Client: What surface does this nanobody cover?

Consultant: It covers a mostly helical, strongly acidic patch on an ADF-H domain-containing protein from Saccharomycetales. The structures and all effects on binding are computer predictions, not measurements.

Client: Here is the target: MEALIYHIDTSSYEIKAETDVITSLEDLVDEVPDSSPRFILLSYPITLQDGRKSSPLVLVYFRPQTSTQEGKMLYAGAVELFRNKAGVSKVLDIDEEEELLDIPDLLQH

And here is the starting nanobody: EVQLLESGGGEVQPGGSLRLSCAASGFTLGYYAMSWYRQAPGKQREWVSIIQRKGDTYYAESVKGRFTISRDNAKNTLYLQMSSLRAEDTAVYYCARRLASIKNYYLERGVTYWGQGTLVTVKP

Predicted structure:
């Protein structure tokens, strides 16, 4: 798997990559902030029902419940632009860091 | 491959103690909510206890004060320390890994992996 974390710079309002490529869900959990939203582009390998392998690119919209209202509104205003610019149609809404570990199960549906 | 292997079951007298172990492989146990369930003969499987990723612990009312869930992340192992055992504690005990998103711990639908179980018998 491969993941990149993006944040909105509060002084320039640009969406910027925050880290190098992350290669495990456990590391992703360790890297996300406790109280601020993030956009995460994730490619995670799955095995389809017919046995074919796929690594779909998805947007993980990480929005911890402890985020400020201003932070939530800032990211909510940008999510559709980011999704379109990244060329991603599927969005996973995650509001607790440990739910990132549920992503493999969420993608098998 | 994710595996959960329970051990430490056996026969014990009422009021006795046992420690159950669950060795995890194929994942890092400390990142997941881990739980114990039990199934008495002829009954539905029921939730016993959970330890959350951050270390918070919760217990079914029937075992509160008598059972302690814990983990050793260096050994990748979950434990259930059982004391003051009663006849109604006789059951097969299962180790389980749970989805974080299913908050009702009584419901099995949040379980992604089960162990094979270990039998605890409390003799009358």
């Amino acid at each position: 798997m491969e993941a990149l974390i993006y944040h909105i710079d509060t002084s320039s309002y640009e969406i910027k990559a925050e880290t190098d490529v992350i290669t495990s869900l456990e590391d992703l959990v360790d890297e996300v902030p406790d109280s601020s939203p993030r956009f995460i582009l994730l490619s995670y390998p799955i095995t389809l029902q017919d046995g074919r392998k796929s690594s779909p690119l998805v947007l993980v919209y990480f929005r911890p419940q402890t985020s400020t209202q201003e932070g939530k509104m800032l990211y909510a205003g940008a999510v559709e632009l980011f999704r379109n610019k990244a060329g991603v149609s599927k969005v996973l809404d995650i509001d607790e860091e440990e739910e990132l570990l549920d992503i493999p199960d969420l993608l098998q549906h | 491959e994710v595996q959960l292997l329970e051990s430490g079951g056996g026969e014990v007298q009422p009021g006795g103690s046992l420690r159950l172990s669950c060795a995890a492989s194929g994942f890092t146990l400390g990142y997941y909510a881990m739980s114990w369930y039990r199934q008495a003969p002829g009954k539905q499987r029921e939730w016993v206890s959970i330890i959350q990723r951050k270390g918070d612990t919760y217990y079914a009312e029937s075992v509160k004060g008598r059972f302690t869930i814990s983990r050793d992340n260096a050994k990748n192992t979950l434990y259930l320390q059982m004391s003051s055992l009663r006849a109604e504690d006789t059951a097969v005990y299962y180790c389980a890994r749970r989805l974080a998103s299913i908050k009702n711990y009584y419901l099995e639908r949040g379980v992604t992996y089960w162990g094979q179980g270990t039998l605890v018998t409390v003799k009358p």

Numbering is sequential along each chain, with no antibody scheme. Where does the design sit?

Consultant: In the binder's CDR1, Tyr31 lies against target Glu26 and Asp30, and Tyr32 against Leu101. In CDR2, Arg53 forms salt bridges with target Asp30 and Glu97. CDR3 runs along the target between Glu96 and Asp105. Each round is compared with the parent, the best design so far.

Client: Round 1 makes two CDR3 edits, L99V and A100Y. What happens?

Consultant: The pair is expected to reduce affinity sharply. In the parent, binder Leu99 rests on target Asp102 and Asp105, while Ala100 meets target Glu98 and Glu99 and hydrogen-bonds through its backbone to Asp102. The variant has no reliable placement. Tyrosine may be too large here, but the shorter valine could also contribute.

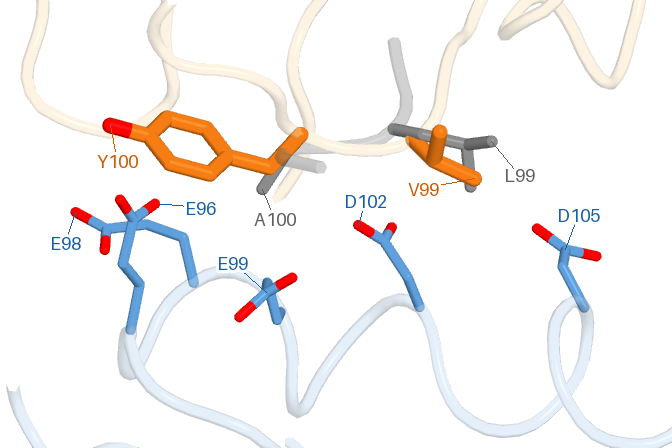
L99V and A100Y near target Glu98, Glu99, Asp102 and Asp105, with old side chains gray, new ones orange and target residues blue. Here and below, any dashes link polar atoms that lie close in one sampled model; the text counts only contacts that most of the models share.

Client: What about Q52R, in CDR2?

Consultant: This variant is predicted to bind more tightly and becomes the parent. Binder Gln52 has no consistent partner, whereas Arg52 forms salt bridges with target Glu96 and Glu98. Its length and positive charge probably suit those carboxylates. Neighbouring Arg53 also gains contact with target Val29 and a backbone hydrogen bond to Glu98.

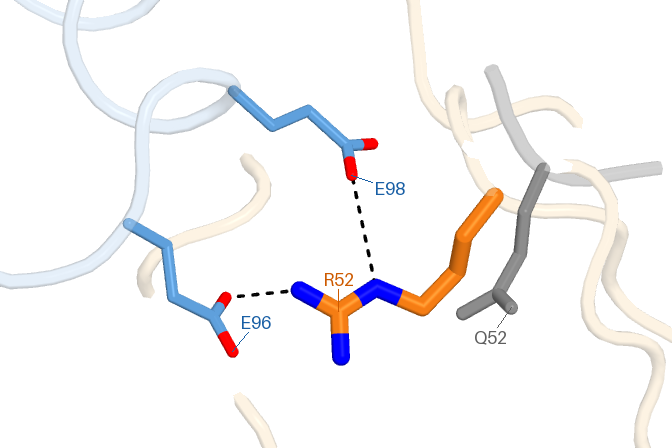
Q52R with target Glu96 and Glu98.

Client: Round 3 pairs L99Y with A100L.

Consultant: Much weaker binding is predicted, so the parent stays. Both CDR3 side chains grow where the loop lies against target Glu98, Glu99, Asp102 and Asp105, and no convincing complex emerges. Crowding is plausible, though neither edit can be singled out.

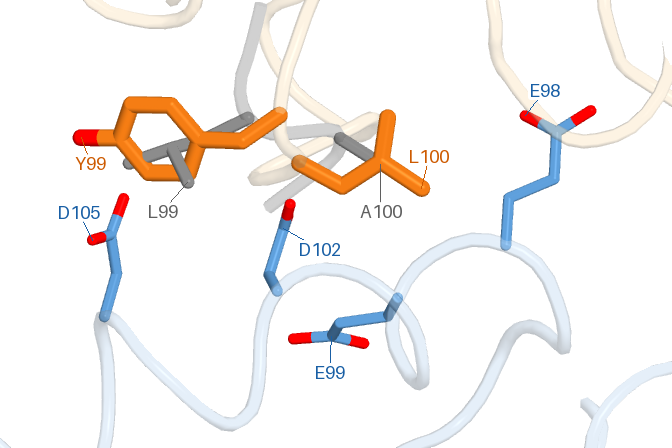
L99Y and A100L with target Glu98, Glu99, Asp102 and Asp105.

Client: And R53Y in CDR2, together with Y106D in CDR3?

Consultant: Together they are expected to enhance affinity, and both carry forward. Binder Tyr53 keeps arginine's packing against target Val29 and Glu98, but gives up the salt bridges to Asp30 and Glu97 and the backbone bond to Glu98. An aromatic ring may fit well over valine and the nonpolar part of glutamate. Binder position 106 has no persistent contact before or after, but an indirect effect is possible, so the credit stays with the pair.

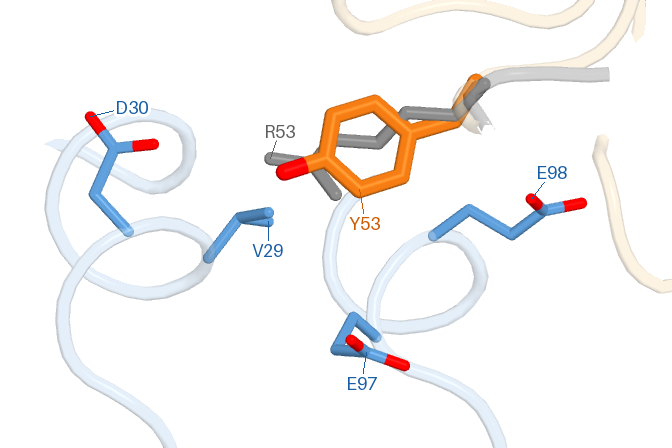
R53Y with target Val29, Asp30, Glu97 and Glu98.

Client: How does Y53H compare?

Consultant: Predicted affinity is essentially unchanged, and tyrosine stays. Binder His53 still touches target Val29 and Glu98, adding contact with Glu97 and a backbone hydrogen bond to Glu98. Either flat ring seems able to cover this spot.

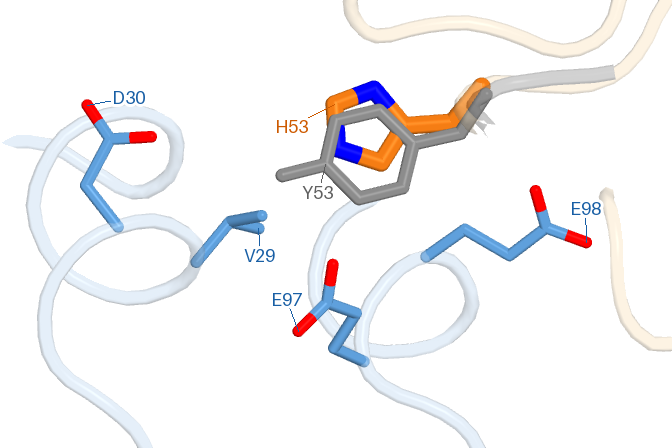
Y53H with target Val29, Asp30, Glu97 and Glu98.

Client: Round 6 combines Y31M and Y53I.

Consultant: That design is predicted to bind far more weakly. The parent's Tyr31 covers target Glu26, Val29 and Asp30 and hydrogen-bonds to Asp30, while its Tyr53 covers Val29 and Glu98. The variant cannot be placed with confidence. Both replacements lack a ring and a hydroxyl, and either loss could matter.

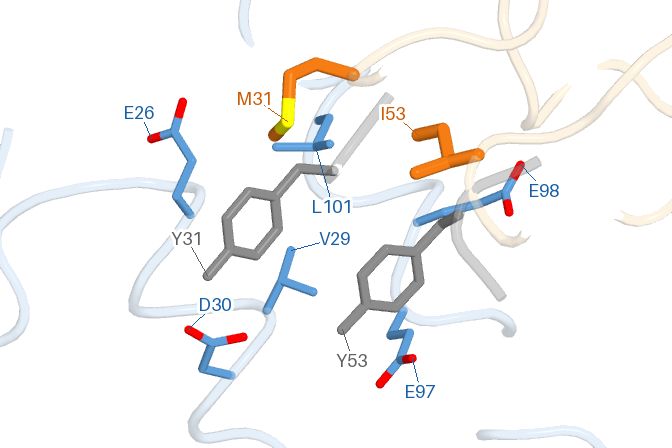
Y31M and Y53I with target Glu26, Val29, Asp30 and Glu98.

Client: What does Y32R do in CDR1?

Consultant: It is expected to reduce affinity. Binder Tyr32 hydrogen-bonds to target Glu26 and leans on Leu101. Arginine still touches Leu101 and bonds to its backbone, and binder Tyr53 gains a backbone bond to Glu98, but the Glu26 link disappears. The new bonds apparently do not make up for the tyrosine.

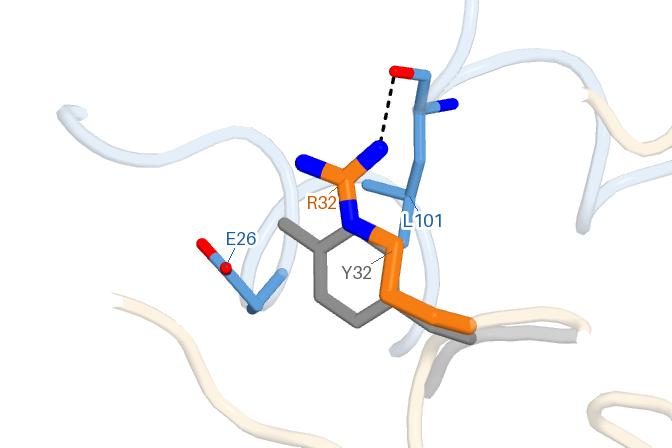
Y32R with target Glu26 and Leu101.

Client: And T112V, in CDR3?

Consultant: Binding is expected to stay about the same, so the edit is not kept. Threonine and the similarly shaped valine both only graze target Asp105, suggesting that the hydroxyl does little at this edge.

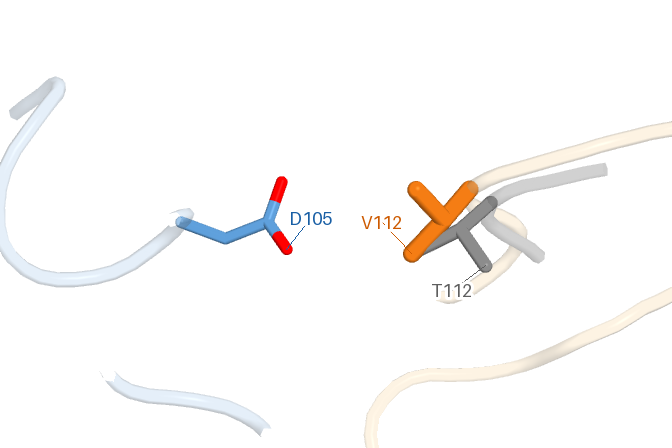
T112V with target Asp105.

Client: Round 9 is A100R.

Consultant: A large drop in affinity is predicted. Binder Ala100 fits against target Glu98 and Glu99 with its backbone bonded to Asp102, and with arginine there is no dependable binding geometry. The charge should suit these acids, so lack of room is the likelier problem.

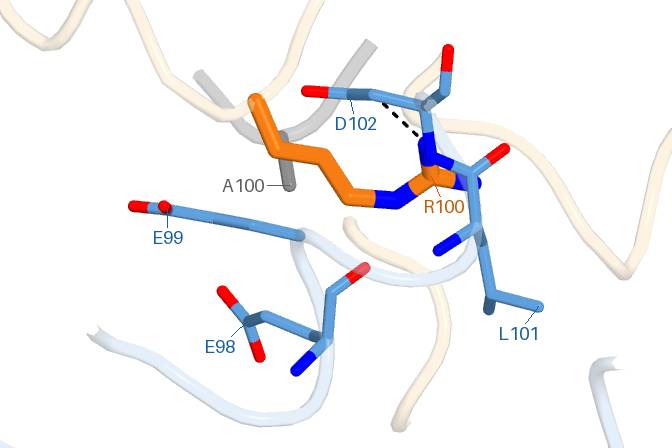
A100R with target Glu98, Glu99, Leu101 and Asp102.

Client: What comes of Y32F?

Consultant: It is predicted to bind much more weakly. Phenylalanine keeps the ring that meets target Leu101 but lacks the hydroxyl that bonds to Glu26. That points to the hydroxyl as important, although without a trustworthy model of this complex the size of the loss remains unexplained.

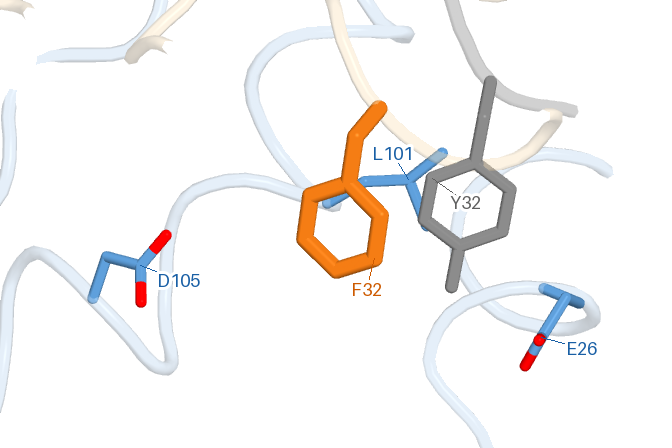
Y32F with target Glu26, Leu101 and Asp105.

Client: How about S101G, in CDR3?

Consultant: This edit is expected to enhance affinity, and it joins the parent. Binder Ser101 touches target Glu99 and bonds to Asp102 through both side chain and backbone. Glycine keeps only the backbone bond, so the contacts do not explain the gain. Its greater backbone freedom may let the loop settle more comfortably.

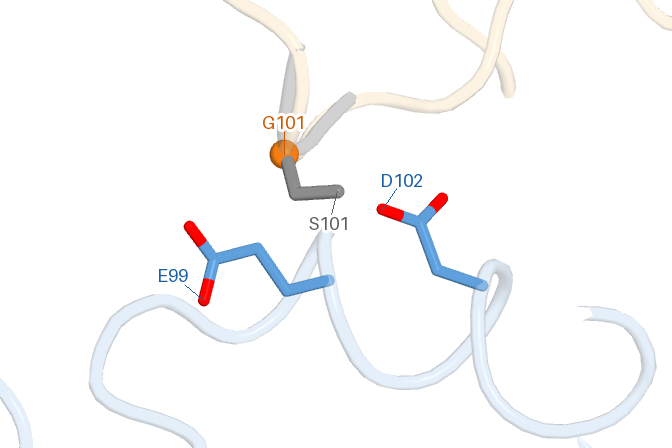
S101G with target Glu99 and Asp102.

Client: Round 12 is Y32K.

Consultant: The prediction is weaker binding. Binder Lys32 bonds to the backbone of target Leu101 and forms a salt bridge with Asp105, but loses Glu26. Binder Arg97 also pairs with Asp105, and Tyr53 gains contacts with target Glu98 and Leu101. However, binder Tyr31 lets go of Val29 and Asp30. The disturbed CDR1 seems to cost more than the new charge pairs return.

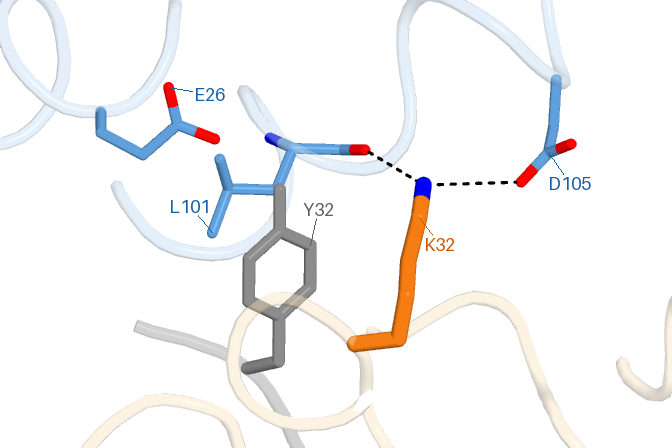
Y32K with target Glu26, Leu101 and Asp105.

Client: And G101N?

Consultant: It is expected to reduce affinity greatly. Binder Asn101 touches and hydrogen-bonds to target Glu99, but loses the backbone bond to Asp102 that both glycine and serine make. Binder Lys103 also loses its salt bridge to Glu99, and Tyr53 its contact with Glu97. The larger side chain probably shifts the loop.

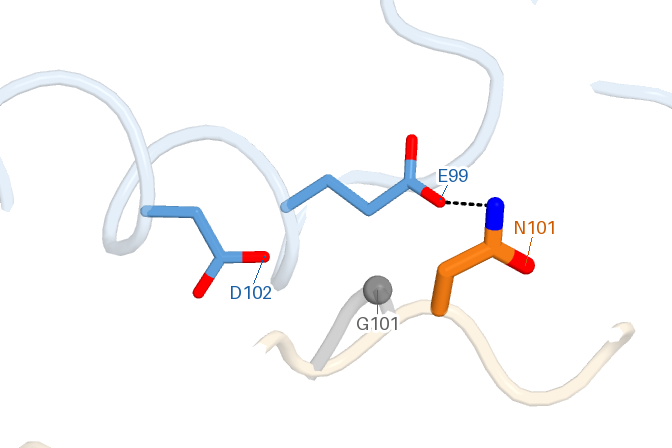
G101N with target Glu99 and Asp102.

Client: Round 14 brings Y31N with R52Y.

Consultant: This variant is predicted to bind far more weakly, and its position on the target is uncertain. It removes the binder ring that covers target Glu26, Val29 and Asp30, along with the charge that pairs with Glu96 and Glu98. Their shares of the loss cannot be separated.

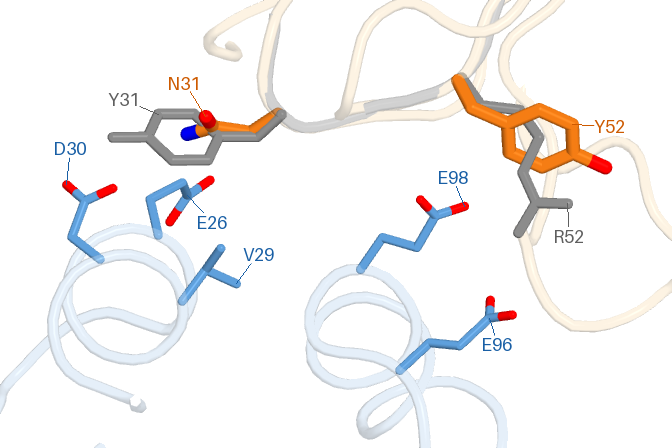
Y31N and R52Y, laid onto the earlier design's pose, with target Glu26, Val29, Asp30, Glu96 and Glu98.

Client: What does A100V do?

Consultant: Affinity is expected to fall steeply. Binder Val100 retains the packing against target Glu98 and Glu99 and the backbone bond to Asp102, so the contacts offer no explanation. Every larger residue tried here, alone or paired, fares badly, which suggests that even valine's branching strains a close fit.

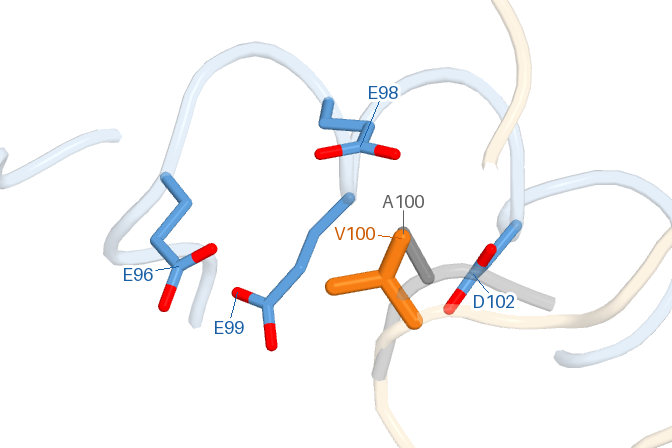
A100V with target Glu96, Glu98, Glu99 and Asp102.

Client: And Y32P with Y53L?

Consultant: The combination is predicted to bind more weakly. Binder Pro32 loses the bond to target Glu26 and only brushes Leu101. Binder Leu53 keeps Glu97 and Glu98 and adds a backbone bond to Glu98, but no longer reaches Val29. Thinner coverage of both hydrophobic residues may contribute.

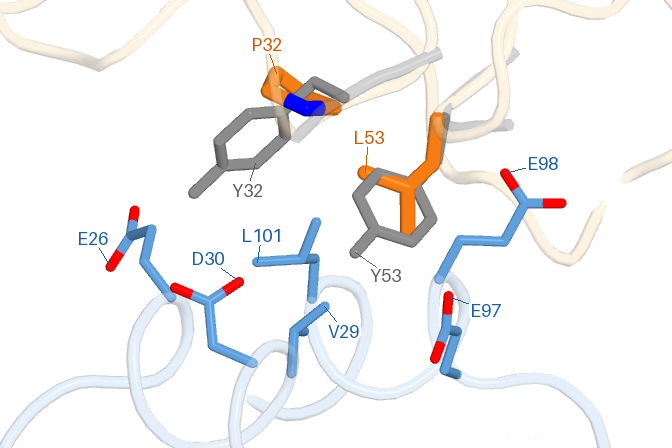
Y32P and Y53L with target Glu26, Val29, Glu97, Glu98 and Leu101.

Client: Round 17 combines G30R, in CDR1, with G101S.

Consultant: Little change in affinity is predicted, and the parent stands. Binder Arg30 forms a salt bridge with target Asp30, where glycine has no lasting contact. Binder Ser101 regains its Glu99 contact and side-chain bond to Asp102. Since serine ranks below glycine in round 11, the arginine may be offsetting that cost.

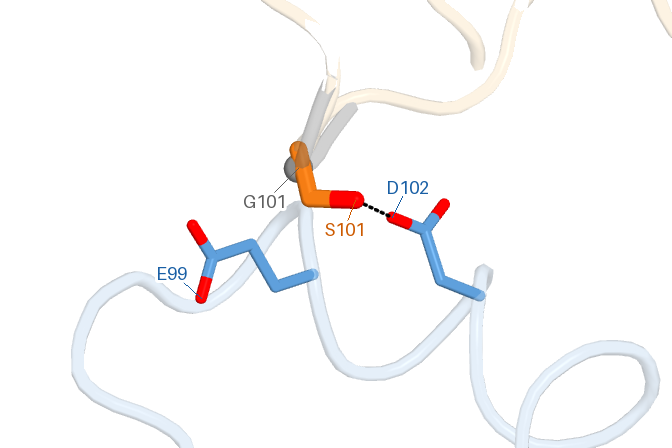
G101S with target Glu99 and Asp102.

Client: What about Y32M with Y53R?

Consultant: They are expected to reduce affinity severely, leaving no credible bound arrangement. Methionine cannot reproduce the hydroxyl bond from binder Tyr32 to target Glu26, and arginine replaces the ring lying over Val29, Glu97 and Glu98. Earlier parents accommodate Arg53, which casts suspicion on Met32 without isolating it.

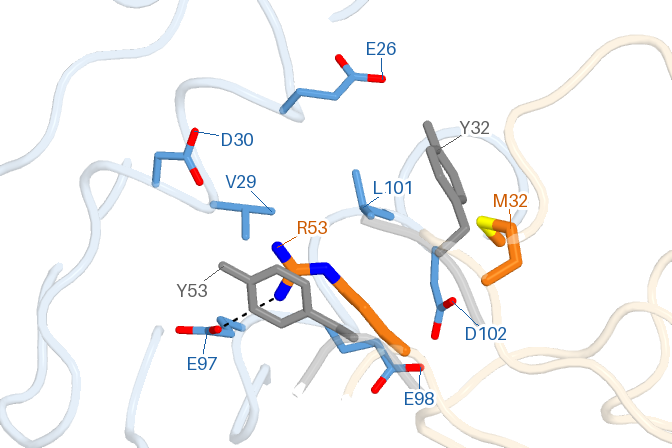
Y32M and Y53R with target Glu26, Val29, Glu97, Glu98 and Leu101.

Client: And T28S, in CDR1?

Consultant: Predicted binding is about level with the parent, which is retained. Neither threonine nor serine engages the target consistently, so the missing methyl group probably matters little.

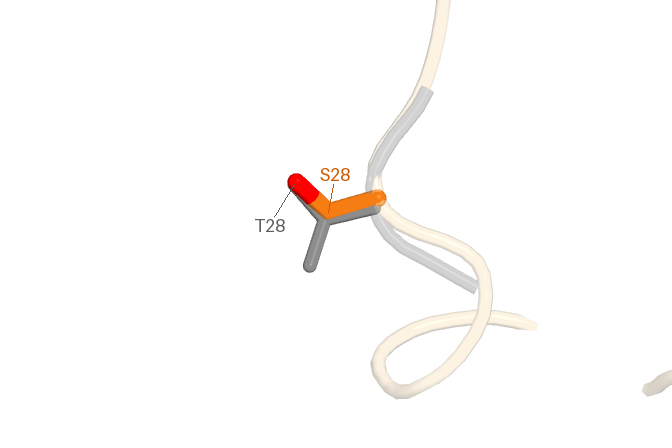
T28S, with no target residue close enough to be drawn.

Client: Which design is best overall?

Consultant: The one from round 11, carrying Q52R, R53Y, Y106D and S101G. It is predicted to bind far more tightly than the start, with moderate confidence in the modelled interface.

Its sequence is: EVQLLESGGGEVQPGGSLRLSCAASGFTLGYYAMSWYRQAPGKQREWVSIIRYKGDTYYAESVKGRFTISRDNAKNTLYLQMSSLRAEDTAVYYCARRLAGIKNYDLERGVTYWGQGTLVTVKP

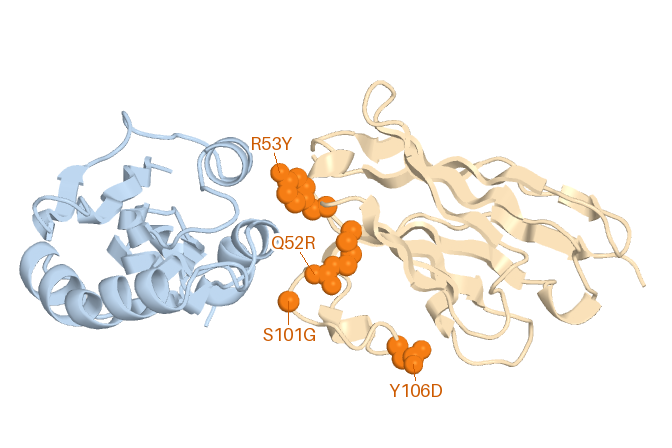
The whole final complex, with the target pale blue, the binder pale orange and side chains that differ from the start as orange spheres.

Client: So what does this target want from a binder?

Consultant: The predictions favor positive charges that reach its acids without displacing other contacts. Binder Arg52 pairs with target Glu96 and Glu98, Lys54 with Asp34 and Glu97, and Lys103 with Glu96 and Glu99, though neither lysine is tested by an edit.

They also favor rings over the hydrophobic spots. Binder Tyr31 covers target Val29 and bonds to Asp30, while Tyr32 covers Leu101 and bonds to Glu26. At binder position 53, tyrosine and histidine serve about equally.

In CDR3, they favor small residues beside Leu99: alanine at 100 and glycine at 101, with both backbones bonded to target Asp102. They argue against bulk at those two positions and against replacing Tyr32, even with a positive residue on so acidic a surface.